The starting design is a 93-residue minibinder that lays its first and third helices against a mostly helical face of a bacterial sortase. All structures and binding changes described here come from computation, and none has been checked by measurement.

Target sequence: MKINKVSKKEQLMSIENLAYQIWYEHYTPIIGEYQVAYMLKKFQSVEAMTEQIKNGFLYFLILDDNVPLGYMSVEPLHDTLFLSKFYVTEAERGKGYGRKMIAYLEALAQKKDLNKISLTVNKYNRESIAMYEKVGFVISGSVVKDIGEGFVMDDYQMEKLL

Starting design: EEEFFSNHEIANLFNNRARQFRRLVRRMEEHGFENSEEEQRLRAAFDRLAAAYEAHRGDEEISLEAAEDIYEKAREVFDLIVEFYEKHRPSLQ

A model of the two together, with the target as the first chain:
């Protein structure tokens, strides 16, 4: 398994493809096809991710045997590493990649002298919530996000103290 | 040396976009958009994507230039899908 910090457009093309696969498979039953399509264009296109990186986000592509299997993004904010995106393809879930990815982020946060990792996750994304709890995150609150077009995203806030 | 993509990654892109395309076409036809200008534009964009993909079907590796062309055409299809939902969402409920 390799975790590569994104520095090239080709890596973002791979992440876009992974995002479109993963979000369609996983989120369509939760938030509907229309909302998935809107959010993918807004947040996970090559153009959107390029702009996020310019604004301080870090993107990472996860591979095994040079095959893309996941990605994650973080934003360092004050004393917190904010975990913005964290995904593994369905075929590769349950193989321990998530734990290794979180361990990598813990090392990154410690290197940056950050005190915690935090995230938000949709309340209906039960598989992700369970994985975060297994690696030591706890629910610390709730948030409702206005995601445009009269739709809202109802999320938990989760934190892991370092 | 030139960078390239595996056939598996490009096939996965095409297959995912084909599913999205087929789902929207089905919904268009169920909601009175059969043979509409919107459906014809979407089908034309998908045909361009399919042709670009078929030119490389069976290759183990796909050059960066070819991959970029296929990705661009896949984006055209996706942009039309999003455009249709944005314009007609109330009609699809």
């Amino acid at each position: 398994m390799k975790i590569n910090k994104v520095s090239k457009k080709e890596q973002l093309m791979s992440i876009e493809n992974l995002a479109y696969q993963i979000w369609y498979e996983h989120y369509t039953p939760i938030i509907g096809e229309y909302q998935v399509a809107y959010m993918l264009k807004k947040f996970q296109s090559v153009e959107a991710m390029t702009e996020q990186i310019k604004n301080g986000f870090l993107y990472f592509l996860i591979l095994d045997d040079n095959v893309p299997l996941g990605y994650m993004s973080v934003e360092p904010l004050h004393d917190t590493l904010f975990l913005s995106k964290f995904y593994v393809t369905e075929a590769e879930r349950g193989k321990g990649y998530g734990r290794k990815m979180i361990a990598y982020l813990e090392a990154l946060a410690q290197k940056k002298d950050l005190n915690k990792i935090s995230l938000t996750v949709n309340k209906y994304n039960r598989e992700s919530i369970a994985m975060y709890e297994k690696v030591g995150f706890v629910i610390s609150g709730s948030v409702v996000k206005d995601i445009g077009e009269g739709f809202v995203m109802d999320d938990y806030q989760m934190e892991k103290l370092l | 040396e030139e960078e390239f993509f595996s056939n598996h990654e490009i096939a996965n892109l095409f297959n995912n976009r084909a599913r999205q395309f087929r789902r929207l076409v089905r919904r268009m036809e169920e909601h009175g958009f059969e043979n509409s200008e919107e459906e014809q534009r979407l089908r034309a964009a998908f045909d361009r994507l399919a042709a670009a993909y078929e030119a490389h079907r069976g290759d183990e590796e796909i050059s960066l230039e070819a991959a970029e062309d296929i990705y661009e055409k896949a984006r055209e299809v996706f942009d039309l899908i999003v455009e249709f939902y944005e314009k007609h969402r109330p009609s699809l409920q």

The binder's first helix runs along target Asn17, Tyr20, Gln21 and Tyr24, while its third reaches from target Met13 to Tyr34, Ala37 and Lys41. Binder Phe5, on a short strand, rests against target Glu10 and Met13. Each candidate is made from the best design so far, called the template, and is compared with it.

Q: How does Gln20→Leu change affinity for the target?

A: It probably leaves it unchanged. Binder Gln20, in the first helix, lies against target Tyr24, and leucine does the same. A polar and a nonpolar side chain seem to cover this ring about equally well. The starting design remains the template.

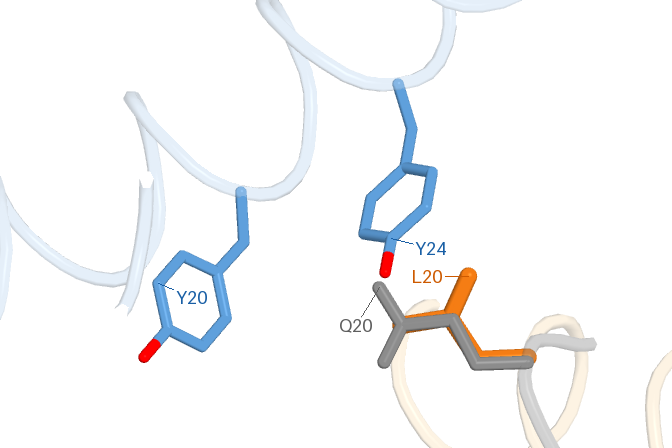
Gln20→Leu is shown by target Tyr20 and Tyr24, with the old side chain gray, the new one orange and target residues blue. Throughout, dashed lines are the polar contacts of just the one model drawn; the text goes by what most predictions agree on, which may be fewer bonds.

Q: Could you tell me whether Phe78→His improves affinity?

A: Yes, predicted affinity rises greatly. Binder Phe78, in the third helix, touches target Tyr20, Ala37 and Lys41. Histidine keeps the first two contacts and adds hydrogen bonds to target Tyr20 and the backbone of Ala37. A compact ring with polar nitrogens appears to suit this site, even though a few contacts elsewhere lapse. This candidate becomes the template.

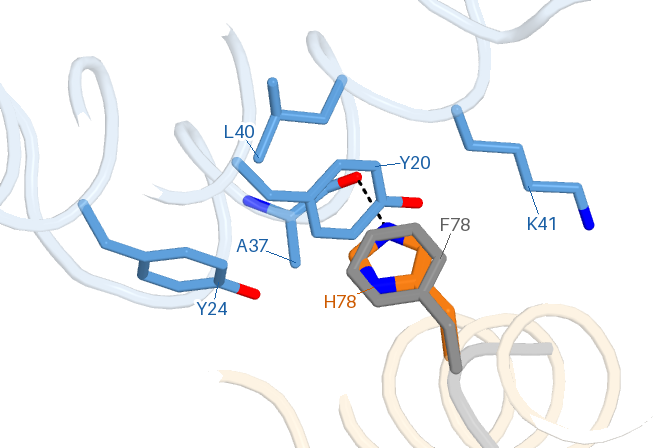
Phe78→His is shown among target Tyr20, Tyr24, Ala37, Leu40 and Lys41.

Q: Does Asn12→Ser improve binding to the target?

A: No, it is predicted to be roughly neutral. In the template, Asn12 of the binder's first helix only grazes target Asn17, whereas serine hydrogen-bonds to target Gln21. The new bond may do little more than replace one with water. The edit is set aside.

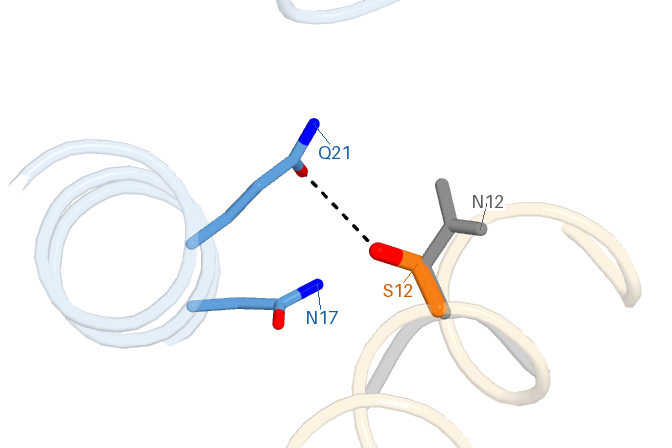
Asn12→Ser is shown beside target Asn17 and Gln21.

Q: How do Asn12→Ser, Asn16→Val and Gln20→Leu together change affinity?

A: They probably raise it. Along the binder's first helix, Ser12 again bonds to target Gln21. Val16 keeps asparagine's contact with target Gln21 and adds Tyr24, and Leu20 reaches target Glu33 as well as Tyr24. Binder His78 trades its earlier hydrogen bonds for one to target Tyr24.

Fuller nonpolar cover around that tyrosine may explain the gain. The other two edits were each neutral alone, which hints at Val16, but it is not tested separately and the three may cooperate. All three enter the template.

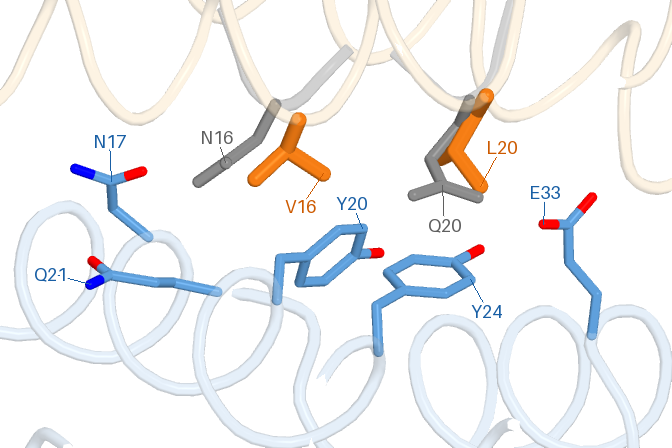
Asn16→Val and Gln20→Leu are shown with target Asn17, Tyr20, Gln21, Tyr24 and Glu33.

Q: Would you say that Leu13→His improves affinity?

A: No, predicted affinity falls sharply. Binder Leu13, in the first helix, makes a backbone hydrogen bond with target Asn17. Histidine keeps it and presses against target Glu16 and Asn17, but binder Glu9 loses its contacts with target Asn17 and Pro68, and binder Val16 leaves target Gln21. The rigid, polar ring may unsettle this stretch of helix, so leucine stays.

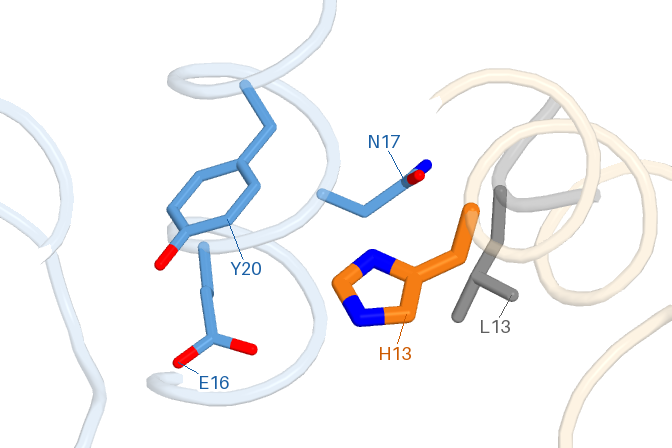
Leu13→His is shown near target Glu16, Asn17 and Tyr20.

Q: Does combining Phe5→Leu, Val82→Leu and Glu86→Ala improve binding?

A: No, it is expected to make binding worse. Binder Leu5 touches target Glu10 and Met13 as phenylalanine does. In the third helix, Leu82 adds target Tyr34 and Tyr38 to valine's contacts with Ala37 and Lys41. Ala86 still meets target Tyr34 and removes a negative charge near target Glu149.

Those changes look harmless, but binder Arg89 loses its salt bridge to target Glu149, and binder Val16 leaves target Tyr24. This candidate cannot show which edit is responsible, and none is kept.

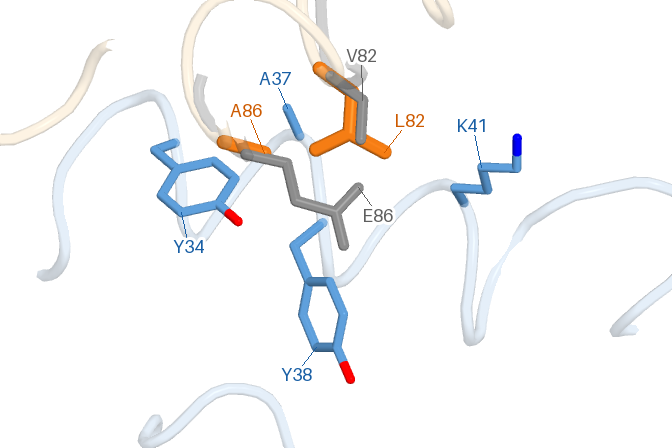
Val82→Leu and Glu86→Ala are shown with target Tyr34, Ala37, Tyr38 and Lys41.

Q: How does Phe5→Leu alone change affinity?

A: It probably lowers it. The phenylalanine on the binder's strand covers target Glu10 and Met13, while leucine here finds no lasting contact. Binder Leu64 also loses target Met13. A broad aromatic face probably fits the flexible methionine better than a smaller, branched side chain, so this edit could account for the previous loss too. Phe5 stays.

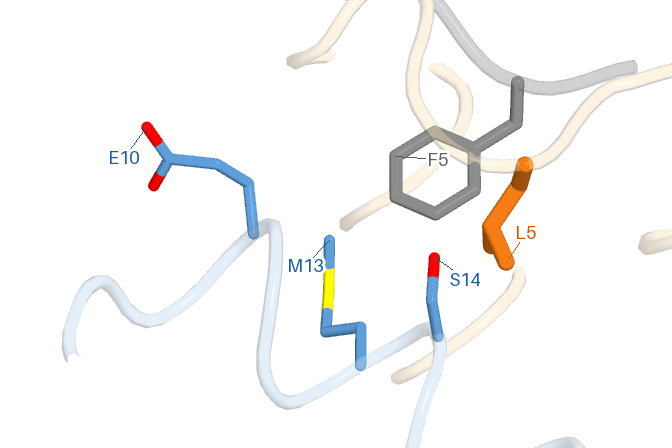
Phe5→Leu is shown by target Glu10, Met13 and Ser14.

Q: Can you tell me whether Phe5→Leu, Leu20→Val and Leu24→Val together improve affinity?

A: No, predicted affinity drops. Binder Leu5 holds target Met13 but not Glu10, and binder Val20 holds target Tyr24 but not Glu33. In the first helix, binder Leu24 has no stable target contact, and its replacement just brushes target Glu33. Since Phe5→Leu is unfavorable alone, the result says little about either valine. The template is unchanged.

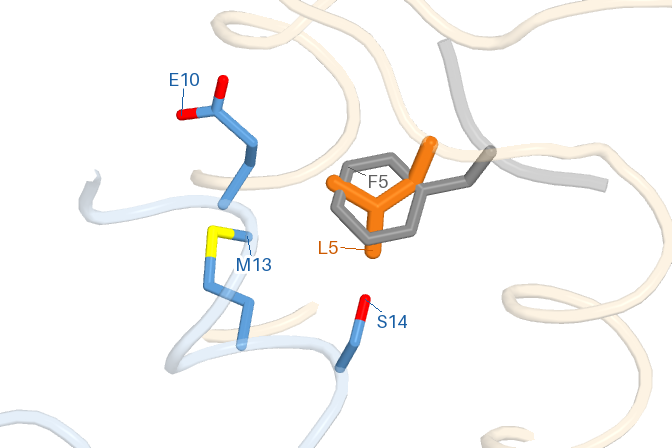
Phe5→Leu is shown with target Glu10, Met13 and Ser14.

Q: Does Leu20→Trp improve binding to the target?

A: No, binding is predicted to worsen. Tryptophan keeps leucine's contacts with target Tyr24 and Glu33 and extends to target Val36 and Ala37. However, binder Val16 and His78 both lose target Tyr24, including the histidine's hydrogen bond. The large ring seems to gain its reach by crowding its neighbors. Binder Leu20 stays.

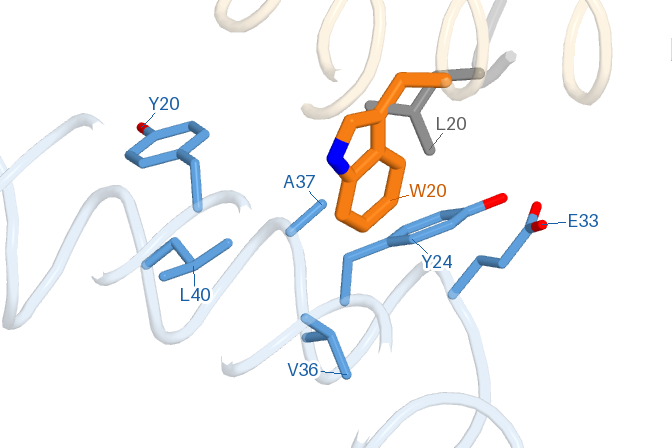
Leu20→Trp is shown among target Tyr20, Tyr24, Glu33, Val36, Ala37 and Leu40.

Q: How does His78→Trp change affinity for the target?

A: It probably lowers it a great deal. Binder His78 sits against target Tyr20, Tyr24 and Ala37 and hydrogen-bonds to Tyr24. Tryptophan bonds to target Tyr20 and reaches Leu40, but gives up Tyr24, as does binder Val16. Histidine outperforms both phenylalanine and tryptophan, which suggests that the site needs small size as well as hydrogen bonding. His78 stays.

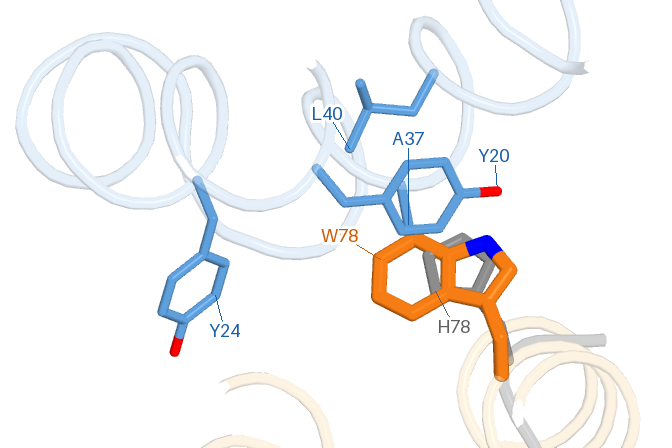
His78→Trp is shown among target Tyr20, Tyr24, Ala37 and Leu40.

Q: I'd like to know whether Leu20→Val alone improves affinity.

A: No, predicted affinity is steady. The shorter valine loses target Glu33 but still lies on Tyr24, and binder His78 moves its hydrogen bond from target Tyr24 to Tyr20. Covering Tyr24 without excess bulk appears to be enough at binder position 20. The template keeps leucine.

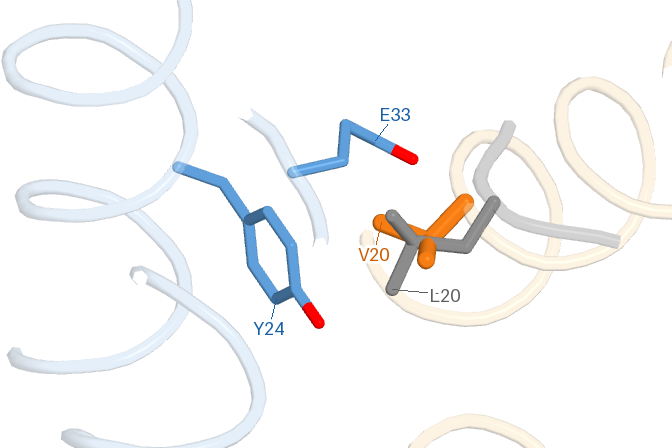
Leu20→Val is shown beside target Tyr24 and Glu33.

Q: Does combining Phe5→Met, Val16→Asn and Arg17→His improve binding?

A: No, the prediction is weaker binding. Binder Met5 keeps target Met13 but loses Glu10. Binder Asn16 only skims target Asn17 and Gln21, where valine sits against Gln21 and Tyr24, and binder Ser12 loses its bond to Gln21. In the first helix, binder His17 touches target Tyr20 just as arginine does. The thinner packing at positions 5 and 16 is a plausible cause, though the edits are not separated here. None is carried forward.

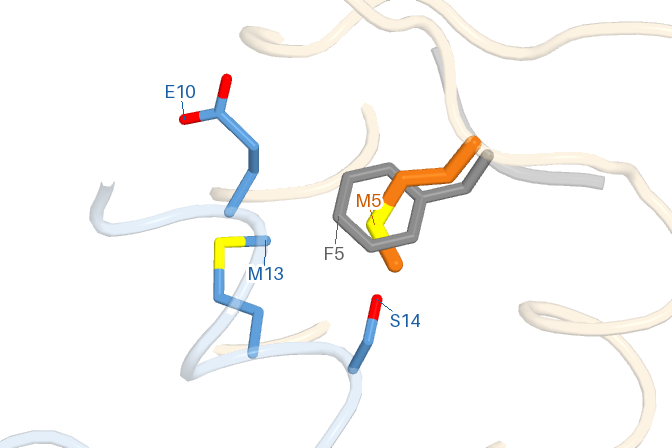
Phe5→Met is shown by target Glu10, Met13 and Ser14.

Q: How does Arg17→His alone change affinity?

A: It probably raises it. Both side chains rest on target Tyr20, so the direct contact does not explain the gain. Nearby, binder Leu13 now lies against target Asn17 and Tyr20, and binder Ser12 bonds to Asn17, although binder Val16 leaves target Tyr24. A compact ring may let the helix settle more closely than a long, flexible arginine does. The previous loss therefore likely comes from one or both of the other edits. His17 joins the template.

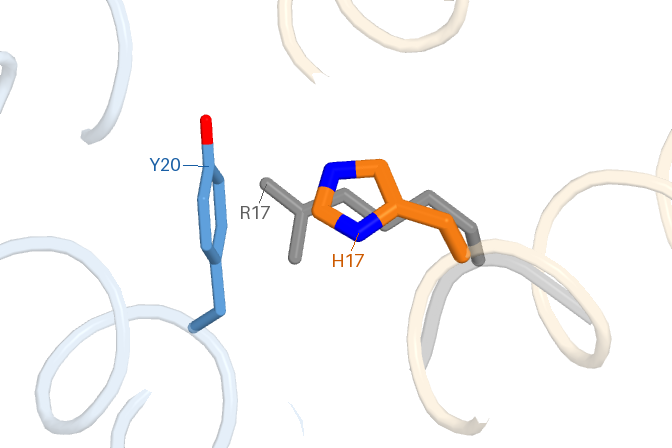
Arg17→His is shown against target Tyr20.

Q: Could you say whether Glu86→Ala improves affinity?

A: No, computed affinity holds steady. Glutamate and alanine both touch target Tyr34 from the binder's third helix, so the carboxylate seems to add little. Binder Leu20 slips off target Glu33 at no evident cost. The template keeps Glu86.

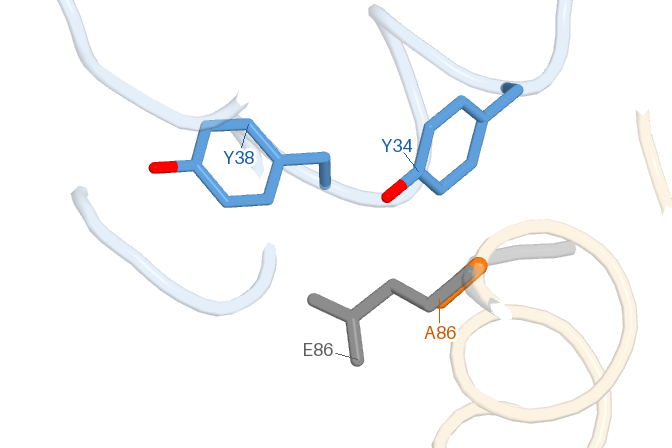
Glu86→Ala is shown near target Tyr34 and Tyr38.

Q: Does Leu20→Val improve binding now that the binder carries His17?

A: No, it is again modelled as roughly neutral. This time valine keeps both of leucine's partners, target Tyr24 and Glu33. Binder His78 gains a contact with target Leu40 and a hydrogen bond to the backbone of Ala37, without a clear benefit. Either side chain seems to serve, and leucine stays.

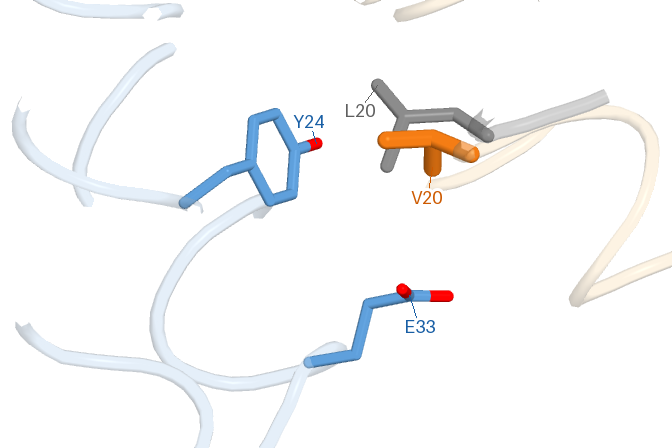
Leu20→Val is shown with target Tyr24 and Glu33.

Q: How does Glu3→Ala change affinity for the target?

A: It probably leaves it unchanged. In the template, Glu3 sits in a binder loop without a persistent target contact. Alanine touches target Glu10, but so small a contact at the rim probably counts for little. The edit is not kept.

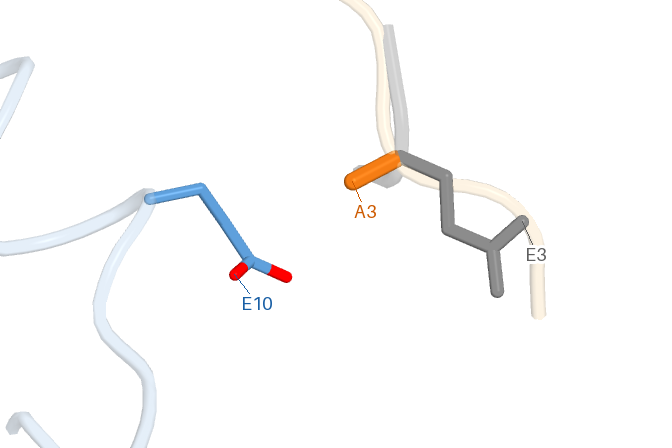
Glu3→Ala is shown beside target Glu10.

The best design overall carries Asn12→Ser, Asn16→Val, Arg17→His, Gln20→Leu and Phe78→His. It is predicted to bind far better than the starting design, and its interface is modelled with confidence.

Final design: EEEFFSNHEIASLFNVHARLFRRLVRRMEEHGFENSEEEQRLRAAFDRLAAAYEAHRGDEEISLEAAEDIYEKAREVHDLIVEFYEKHRPSLQ

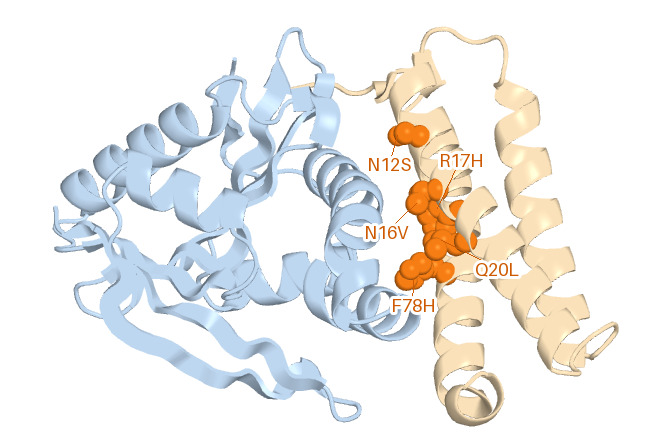
The whole final complex is shown with the target pale blue, the binder pale orange and the side chains that differ from the start as orange spheres.

The predictions favor a binder that fits compact side chains around target Tyr20 and Tyr24. Binder position 78 matters most, preferring histidine, which can both pack and hydrogen-bond there, to phenylalanine or tryptophan. Position 17 prefers histidine to arginine against target Tyr20. Valine at 16 and serine at 12 are supported as part of a group with leucine at 20, where valine does about as well. The predictions also favor keeping binder Leu13 by target Asn17 and the aromatic Phe5 over target Met13.

Other binder contacts are present in both the first and final designs but are never edited, so their worth is untested: Tyr71 with target Met13, Asp79 with target Lys41, and Arg23 and Tyr85 with target Glu33. Binder positions 3 and 86 tolerate alanine. The changes to avoid, by these predictions, are tryptophan at 20 or 78, histidine at 13 and leucine at 5. On this surface, a larger side chain that reaches new target residues can still lower predicted affinity, apparently by disturbing its neighbors.